Side-chain replacements in a nanobody directed at a thioredoxin H1-like protein

Target, thioredoxin H1-like from Proteaceae (possibly a single domain of the protein): MAGQVIICSNQSHWENNKNSGKVMAFFTAPWSGQAHKLSPTVRDLAMEYPSIKVLQLDMRHFESLANTMKVEAAPAFLFLKDGKQITKLDYAKPEQLYDTMEQLQGYINLIISSIWGGGFVLVSY

Starting nanobody (VHH, 125 residues): DVQLVESGGGLVQPGGSLRLSCAASGRTFSDLRFGWFRQAPGKAREFVVAIYRSGTTKDAVSLEGRFTISRDNAKNTVYLQINSLRPEDTAVYYCASTPPGSPYTLSSEASFDYWGQGTLVTVSS

Predicted starting complex, target first:
């Protein structure tokens, strides 16, 4: 159903979901109060951007993937198009997440770069 | 700032239908998200339905789908269609609005920066 957070249970589920279209992956952990605090925002983003798949990954079950993607702590957010990582946010305020999702929604051949509390650069081809 | 003006409230029979309107001005309408809340006499204000910029909607499960929100970006107007009216639907209905970036979901009053004055709906038995 459009507007839902997809909970990834294993590596195959991740691979099947990340390879097509626009994706935002939300890394969580049970010990991260900041990740829990952002869970309502992440659900809201799924509703606001139904054309973007929103995936949730528990770092306990994705240790190898997190290591490969340089995700050292929850929360972390990966933004992808057609399996290619566009950008990563290791910390984000809700406003930054909305700004990045808005940019990804309009992305055709853009490079999204996010720095400090909301700076980023989009490049359109 | 956003100004919101509700209209369409009044006295209706049980089992009837009513459409409320909320005219919005002061900001680009398509950048805003909207919600309807209601407050029955002596009770806390409660969430009814919300609509995202995408057109995706969220409703209170307890209201059994009898309440439908819609938006007309050309007319800068949000509607609440209320069907199968019951005496317990008697309340002041409030339109609320906010741009994206809130740390809360649209089912929370805390998400909304702008509020209308309310319109009274009375369902007489």
């Amino acid at each position: 159903m459009a507007g839902q957070v997809i909970i990834c249970s294993n590596q195959s589920h991740w691979e099947n979901n990340k390879n097509s279209g626009k994706v935002m992956a939300f890394f969580t952990a049970p010990w991260s109060g900041q990740a829990h605090k952002l869970s309502p925002t992440v659900r809201d983003l799924a509703m606001e951007y139904p054309s973007i798949k929103v995936l949730q990954l528990d770092m306990r079950h994705f240790e190898s993937l997190a290591n490969t993607m340089k995700v050292e702590a929850a929360p972390a957010f990966l933004f992808l198009k057609d399996g290619k990582q566009i950008t990563k946010l290791d910390y984000a305020k809700p406003e930054q997440l909305y700004d990045t999702m808005e940019q990804l929604q309009g992305y055709i051949n853009l490079i999204i770069s996010s720095i400090w509390g909301g700076g980023f650069v989009l490049v359109s081809y | 700032d956003v100004q919101l003006v509700e209209s369409g409230g009044g006295l209706v029979q049980p089992g009837g239908s009513l459409r409320l309107s909320c005219a919005a001005s002061g900001r680009t309408f398509s950048d805003l998200r909207f919600g309807w809340f209601r407050q029955a006499p002596g009770k806390a204000r409660e969430f009814v339905v919300a609509i995202y910029r995408s057109g995706t909607t969220k409703d209170a499960v307890s209201l059994e789908g009898r309440f439908t929100i819609s938006r007309d970006n050309a007319k800068n107007t949000v509607y609440l269609q209320i069907n199968s009216l019951r005496p317990e639907d008697t309340a002041v209905y409030y339109c609320a609005s906010t741009p994206p970036g809130s740390p809360y979901t649209l089912s929370s009053e805390a998400s909304f920066d702008y509020w209308g004055q309310g319109t009274l709906v009375t369902v007489s038995s």

The site on the target was largely helical, with Pro40, Thr41, Asp44, Met47 and Glu48 on one stretch and Pro94, Glu95, Tyr98 and Glu102 on another, bordered by the loop residues Gly3, Tyr49 and Pro50. It thus mixed acidic side chains with nonpolar surface. All structures and outcomes described here came from computational models and were not measured in the laboratory. Residues are numbered sequentially along each chain, without an antibody numbering scheme.

In the starting nanobody, Arg33 of CDR1 formed salt bridges with target Asp44 and Glu48 and a hydrogen bond to Tyr98. CDR2 met the target around Met47 and Glu48 through Tyr52, Arg53, Ser54 and Thr56. In CDR3, Pro100 rested on target Tyr98 and Thr105 on target Pro40. Each mutant was made from, and compared with, the best design up to that point, called the parent. All replacements were in the nanobody.

1. Thr56Leu, in CDR2, was predicted to stabilize the complex. The threonine had lain against target Met47 and hydrogen-bonded to its backbone. Leucine gave up that bond but packed against both Met47 and Pro50. Broader coverage of this nonpolar patch probably outweighed the lost polar contact. The mutant became the parent.

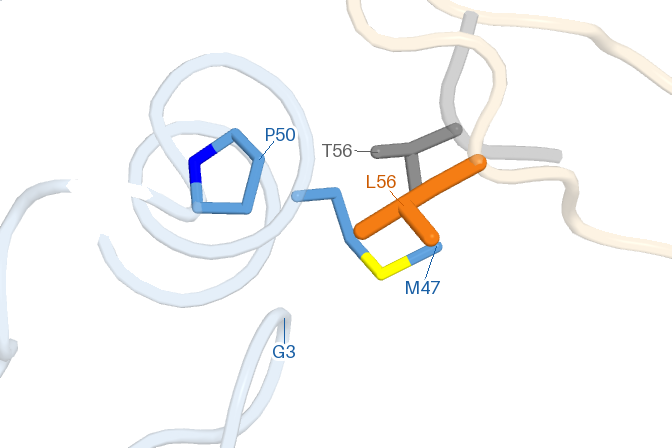
Thr56Leu near target Gly3, Met47 and Pro50, with the old side chain in gray, the new one in orange and target residues in blue. Only one of the repeated predictions is pictured each time, with dashes for its possible hydrogen bonds; the discussion ignores those that don't recur across predictions.

2. Pro103Asp, in CDR3, was predicted to destabilize the complex. Proline had packed against target Pro94, whereas aspartate only grazed Pro94 and Thr41. Nanobody Ser54 gained a contact with target Glu48, but this did not compensate. Exchanging a rigid, nonpolar ring for a carboxylate may have loosened the loop while adding negative charge beside an acidic surface. Pro103 was retained.

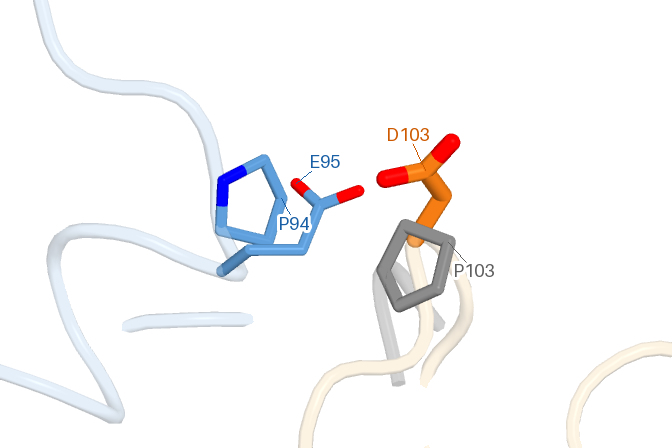
Pro103Asp beside target Pro94 and Glu95.

3. For Tyr52Arg, in CDR2, the prediction was strong destabilization. Tyrosine had lain across target Asp44, Met47 and Glu48 and hydrogen-bonded to Asp44. Although arginine might seem suited to the two acids, the mutant could not be placed reliably on the target, so its contacts were unknown. The broad aromatic ring may have mattered more here than complementary charge. The parent was unchanged.

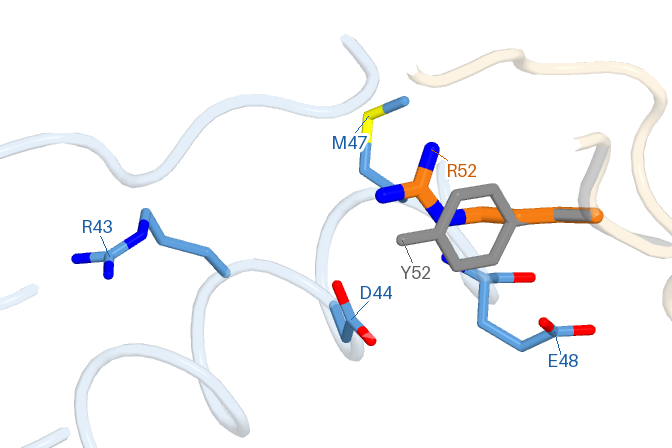
Tyr52Arg overlaid on the parent's pose, with target Arg43, Asp44, Met47 and Glu48.

4. Leu56Tyr was predicted to destabilize the complex markedly. The nanobody adopted a different pose, in which residue 56 had left target Met47 and Pro50 and lay against Pro94, Glu95 and Tyr98. The original patch apparently suited a medium-sized aliphatic group better than a long, rigid ring with a polar tip. Leu56 was kept.

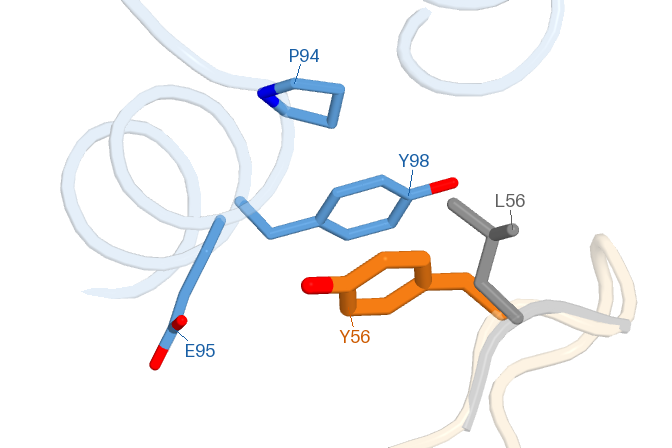
Leu56Tyr with target Pro94, Glu95 and Tyr98, the parent being superimposed on the mutant's pose.

5. With Leu106Ile, in CDR3, the model predicted a more stable complex. Leucine had made only marginal contact with target Asp44, while isoleucine formed a backbone hydrogen bond to it. Elsewhere, nanobody Ser54 gained packing against target Glu48 and Arg33 lost it. Because the new bond involved the main chain, the β-branched side chain probably acted indirectly, by adjusting the position of the loop. This mutant became the parent.

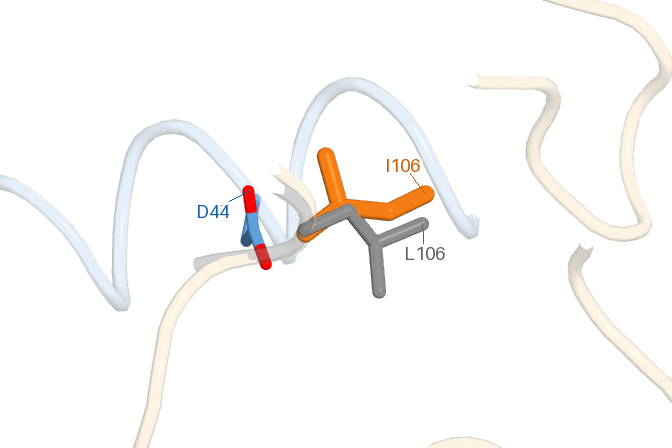
Leu106Ile next to target Asp44.

6. Gly101Lys, in CDR3, was predicted to be strongly destabilizing. Glycine had sat in light contact with target Glu95 and Tyr98. Lysine formed no salt bridge and merely brushed target Gln105. Nanobody Pro100 also lost its packing on Tyr98, and Ser54 its packing on Glu48. The loop may have needed the small size or backbone freedom of glycine to lie close to the helix. The replacement was discarded.

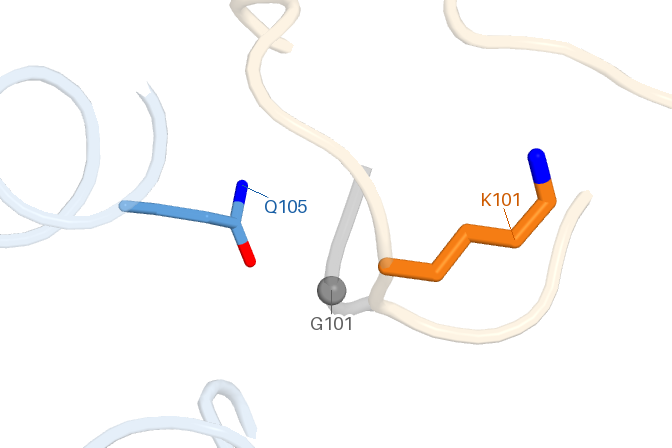
Gly101Lys and target Gln105, with the parent superimposed on the mutant's pose.

7. Tyr52Asn gave a large predicted loss of stability. No dependable pose emerged for the mutant. Asparagine can form hydrogen bonds, but it is much smaller than tyrosine and was unlikely to cover target Asp44, Met47 and Glu48 as the ring had. Together with the arginine mutant, this suggested that polarity alone was insufficient at position 52. Tyrosine remained in the parent.

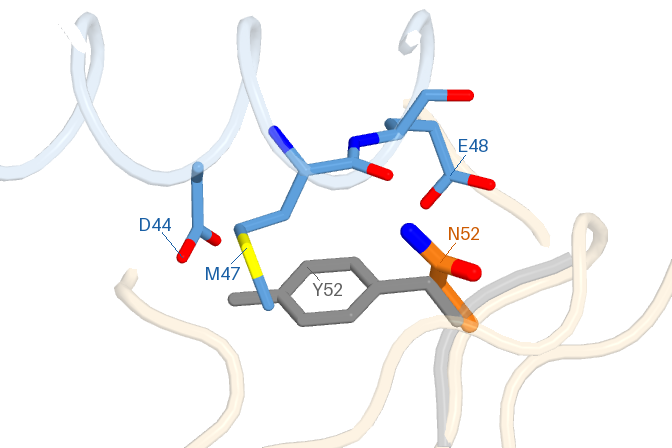
Tyr52Asn overlaid on the parent's pose, with target Asp44, Met47 and Glu48.

8. Ser54Tyr, in CDR2, was predicted to destabilize the complex severely. Serine had hydrogen-bonded to the backbone of target Met47 while fitting against Glu48 and Pro50. The tyrosine mutant had no well-defined binding mode. A hydroxyl at the end of a bulky ring presumably could not stand in for one held close to the main chain. Ser54 was kept.

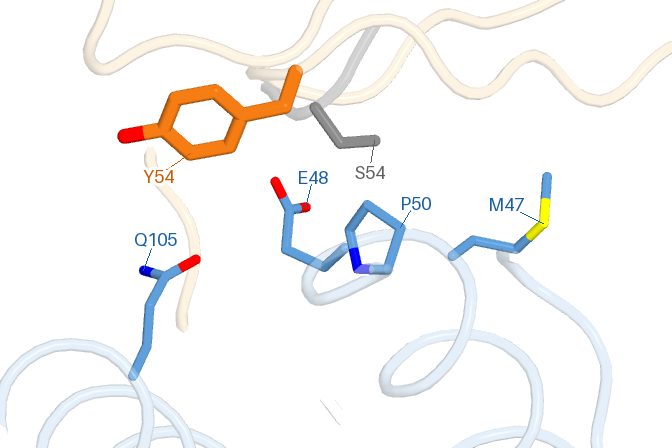
Ser54Tyr overlaid on the parent's pose, with target Met47, Glu48, Pro50 and Gln105.

9. Tyr52Arg, now in the parent carrying Ile106, was again predicted to destabilize the complex greatly. As before, the model found no reliable pose once the ring spanning target Asp44, Met47 and Glu48 was removed. The change in CDR3 had not made arginine acceptable, and the mutant was set aside.

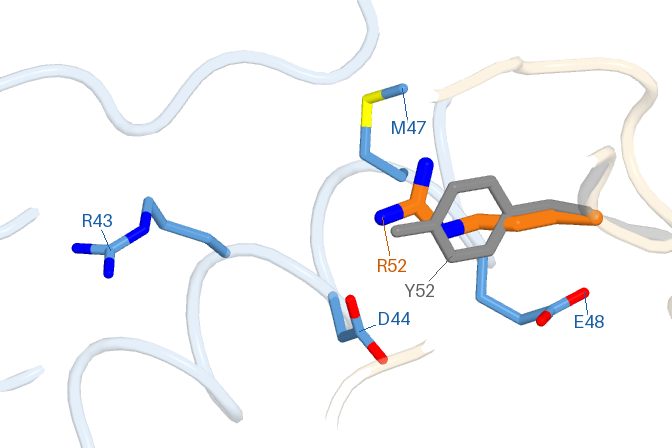
Tyr52Arg in the Ile106 background, overlaid on the parent's pose, with target Arg43, Asp44, Met47 and Glu48.

10. Arg33Gly/Tyr52Phe/Gly101Phe, which altered all three CDRs, was predicted to be far less stable in complex than the parent. Gly33 made no persistent contact, so the arginine's salt bridges to target Asp44 and Glu48 and its hydrogen bond to Tyr98 were gone. The nanobody took another pose, with Phe52 against target Asp99, Glu102 and Gln103, and Phe101 against target Ile86, Thr87, Thr100, Gln103, Leu104 and Tyr107. This extensive new packing did not make up for leaving the original arrangement. The loss could not be assigned to any single replacement, and the combination was dropped.

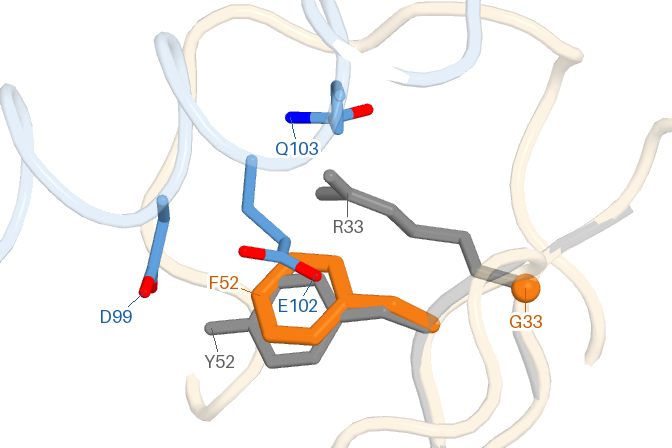
Tyr52Phe and Arg33Gly with target Asp99, Glu102 and Gln103, the parent being superimposed on the mutant's pose.

11. Tyr52Phe/Pro100Ser/Ser102Ala, in CDR2 and CDR3, was predicted to stabilize the complex. Phe52 lacked the hydrogen bond to target Asp44 but still covered Asp44, Met47 and Glu48, suggesting that the ring mattered more than its hydroxyl. Ser100 had no lasting contact, whereas proline had packed on target Glu48 and Tyr98. Ala102 settled against target Pro94, Glu95 and Tyr98, where serine had only skimmed Pro94 and Tyr98. Nanobody Lys58 gained a salt bridge with Asp44 and Gly101 a backbone hydrogen bond to Tyr98, while Arg33 lost its bonds to both of those target residues. This mutant alone could not separate the three contributions, and all were carried into the new parent.

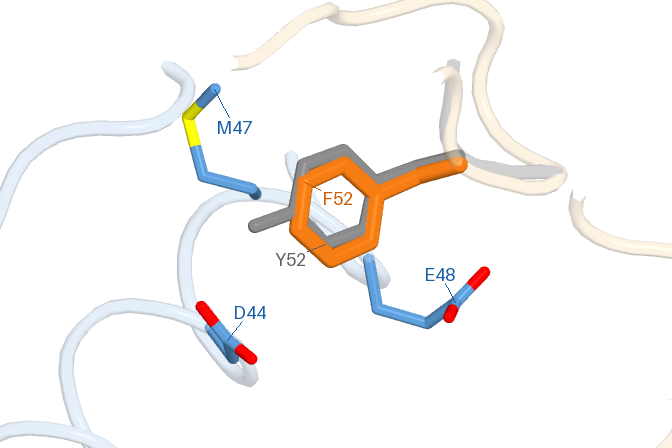
Tyr52Phe against target Asp44, Met47 and Glu48.

12. The reversion Ala102Ser was predicted to destabilize the complex. Close packing on target Pro94, Glu95 and Tyr98 gave way to glancing contact with Pro94 and Tyr98. The backbone hydrogen bond from nanobody Gly101 to Tyr98 disappeared, as did the packing of Thr105 on target Asp44. This isolated a benefit of alanine, whose methyl group probably seated the loop on the largely nonpolar patch better than a hydroxyl-bearing side chain. Ala102 stayed.

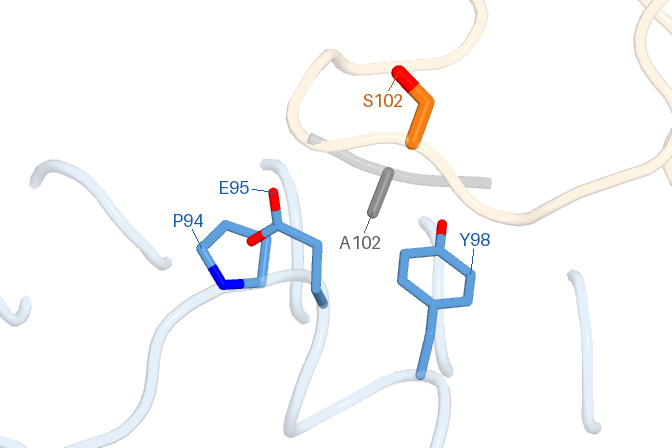
Ala102Ser beside target Pro94, Glu95 and Tyr98.

13. Arg53Lys, in CDR2, brought a large predicted destabilization. Arginine had formed salt bridges with target Glu48 and Glu102 and a hydrogen bond to Tyr49. Lysine, in an altered pose, kept only the backbone hydrogen bond to Glu48 and the packing against it. Positive charge was therefore not enough, probably because a single amino group could not engage several partners as the planar guanidinium did. Arg53 was retained.

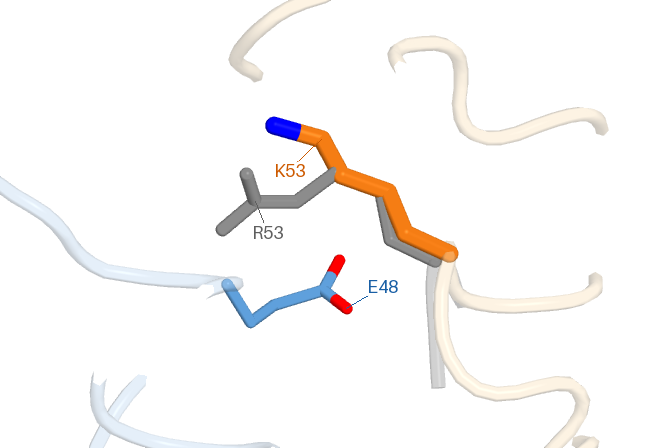
Arg53Lys at target Glu48, with the parent superimposed on the mutant's pose.

14. Ser54Arg was predicted to destabilize the complex sharply. In the parent, serine bonded to the backbone of target Met47 and touched Pro50; with arginine, the nanobody could not be positioned with confidence. Like the tyrosine mutant, this pointed to limited room at position 54, even with an acidic residue nearby. The parent stood.

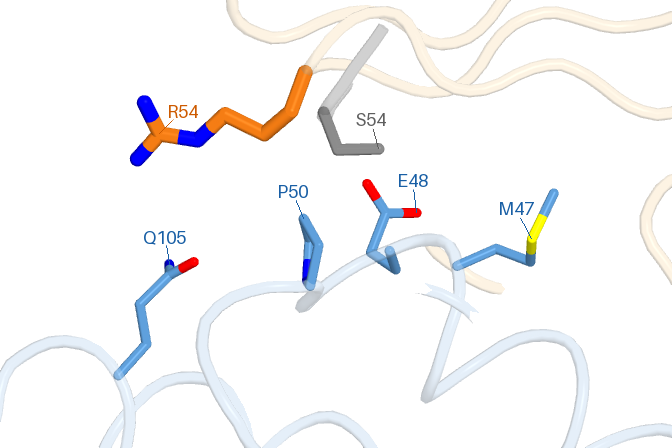
Ser54Arg overlaid on the parent's pose, with target Met47, Glu48, Pro50 and Gln105.

15. For Gly101Asp, the model predicted a much less stable complex. Glycine had made a backbone hydrogen bond to target Tyr98, and the mutant yielded no trustworthy pose. Repulsion by target Glu95 and Asp99 may have contributed, but lysine had also been unfavorable, so a need for glycine's compactness or flexibility was the simpler explanation. Gly101 was kept.

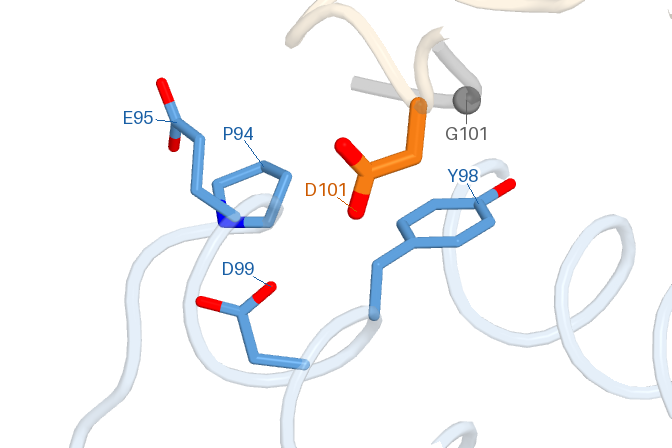
Gly101Asp overlaid on the parent's pose, with target Pro94, Glu95, Tyr98 and Asp99.

The best design overall was mutant 11, which differed from the start by Tyr52Phe/Thr56Leu/Pro100Ser/Ser102Ala/Leu106Ile. Its interface was modelled with confidence, and its complex was predicted to be far more stable than the starting one.

Final nanobody: DVQLVESGGGLVQPGGSLRLSCAASGRTFSDLRFGWFRQAPGKAREFVVAIFRSGLTKDAVSLEGRFTISRDNAKNTVYLQINSLRPEDTAVYYCASTPSGAPYTISSEASFDYWGQGTLVTVSS

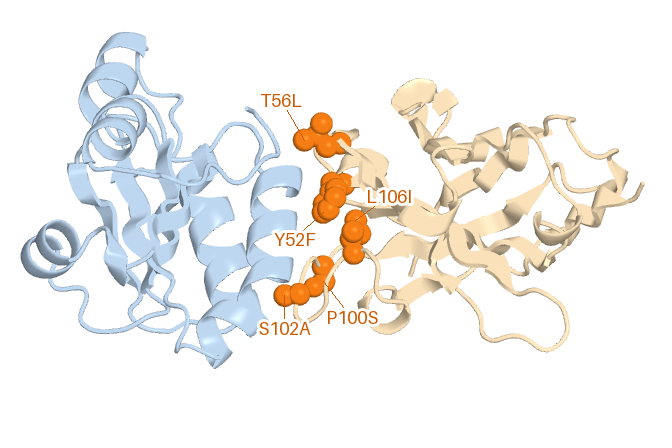
The whole final complex, with the target in pale blue, the nanobody in pale orange and the side chains that differ from the start as orange spheres.

The predictions favored a binder that covered the target's nonpolar surface with closely fitting side chains and met its acids at specific points. In CDR2, this meant an aromatic ring at 52 over target Asp44, Met47 and Glu48, arginine at 53 linking Glu48, Tyr49 and Glu102, a small serine at 54 against the Met47 backbone, and leucine at 56 on Met47 and Pro50. Nanobody Arg33 and Lys58 paired with target Glu48 and Asp44, respectively, although neither was varied alone. In CDR3, the preference was for glycine at 101 and alanine at 102 against the helix bearing Tyr98, proline at 103, and isoleucine at 106 with its backbone bonded to Asp44, alongside Thr105 on target Pro40 and Asp44. The models disfavored nonaromatic polar residues at 52, lysine at 53, bulky residues at 54, tyrosine at 56, either charge at 101, serine at 102 and aspartate at 103. Despite the acidity of the site, no replacement that added positive charge was predicted to help.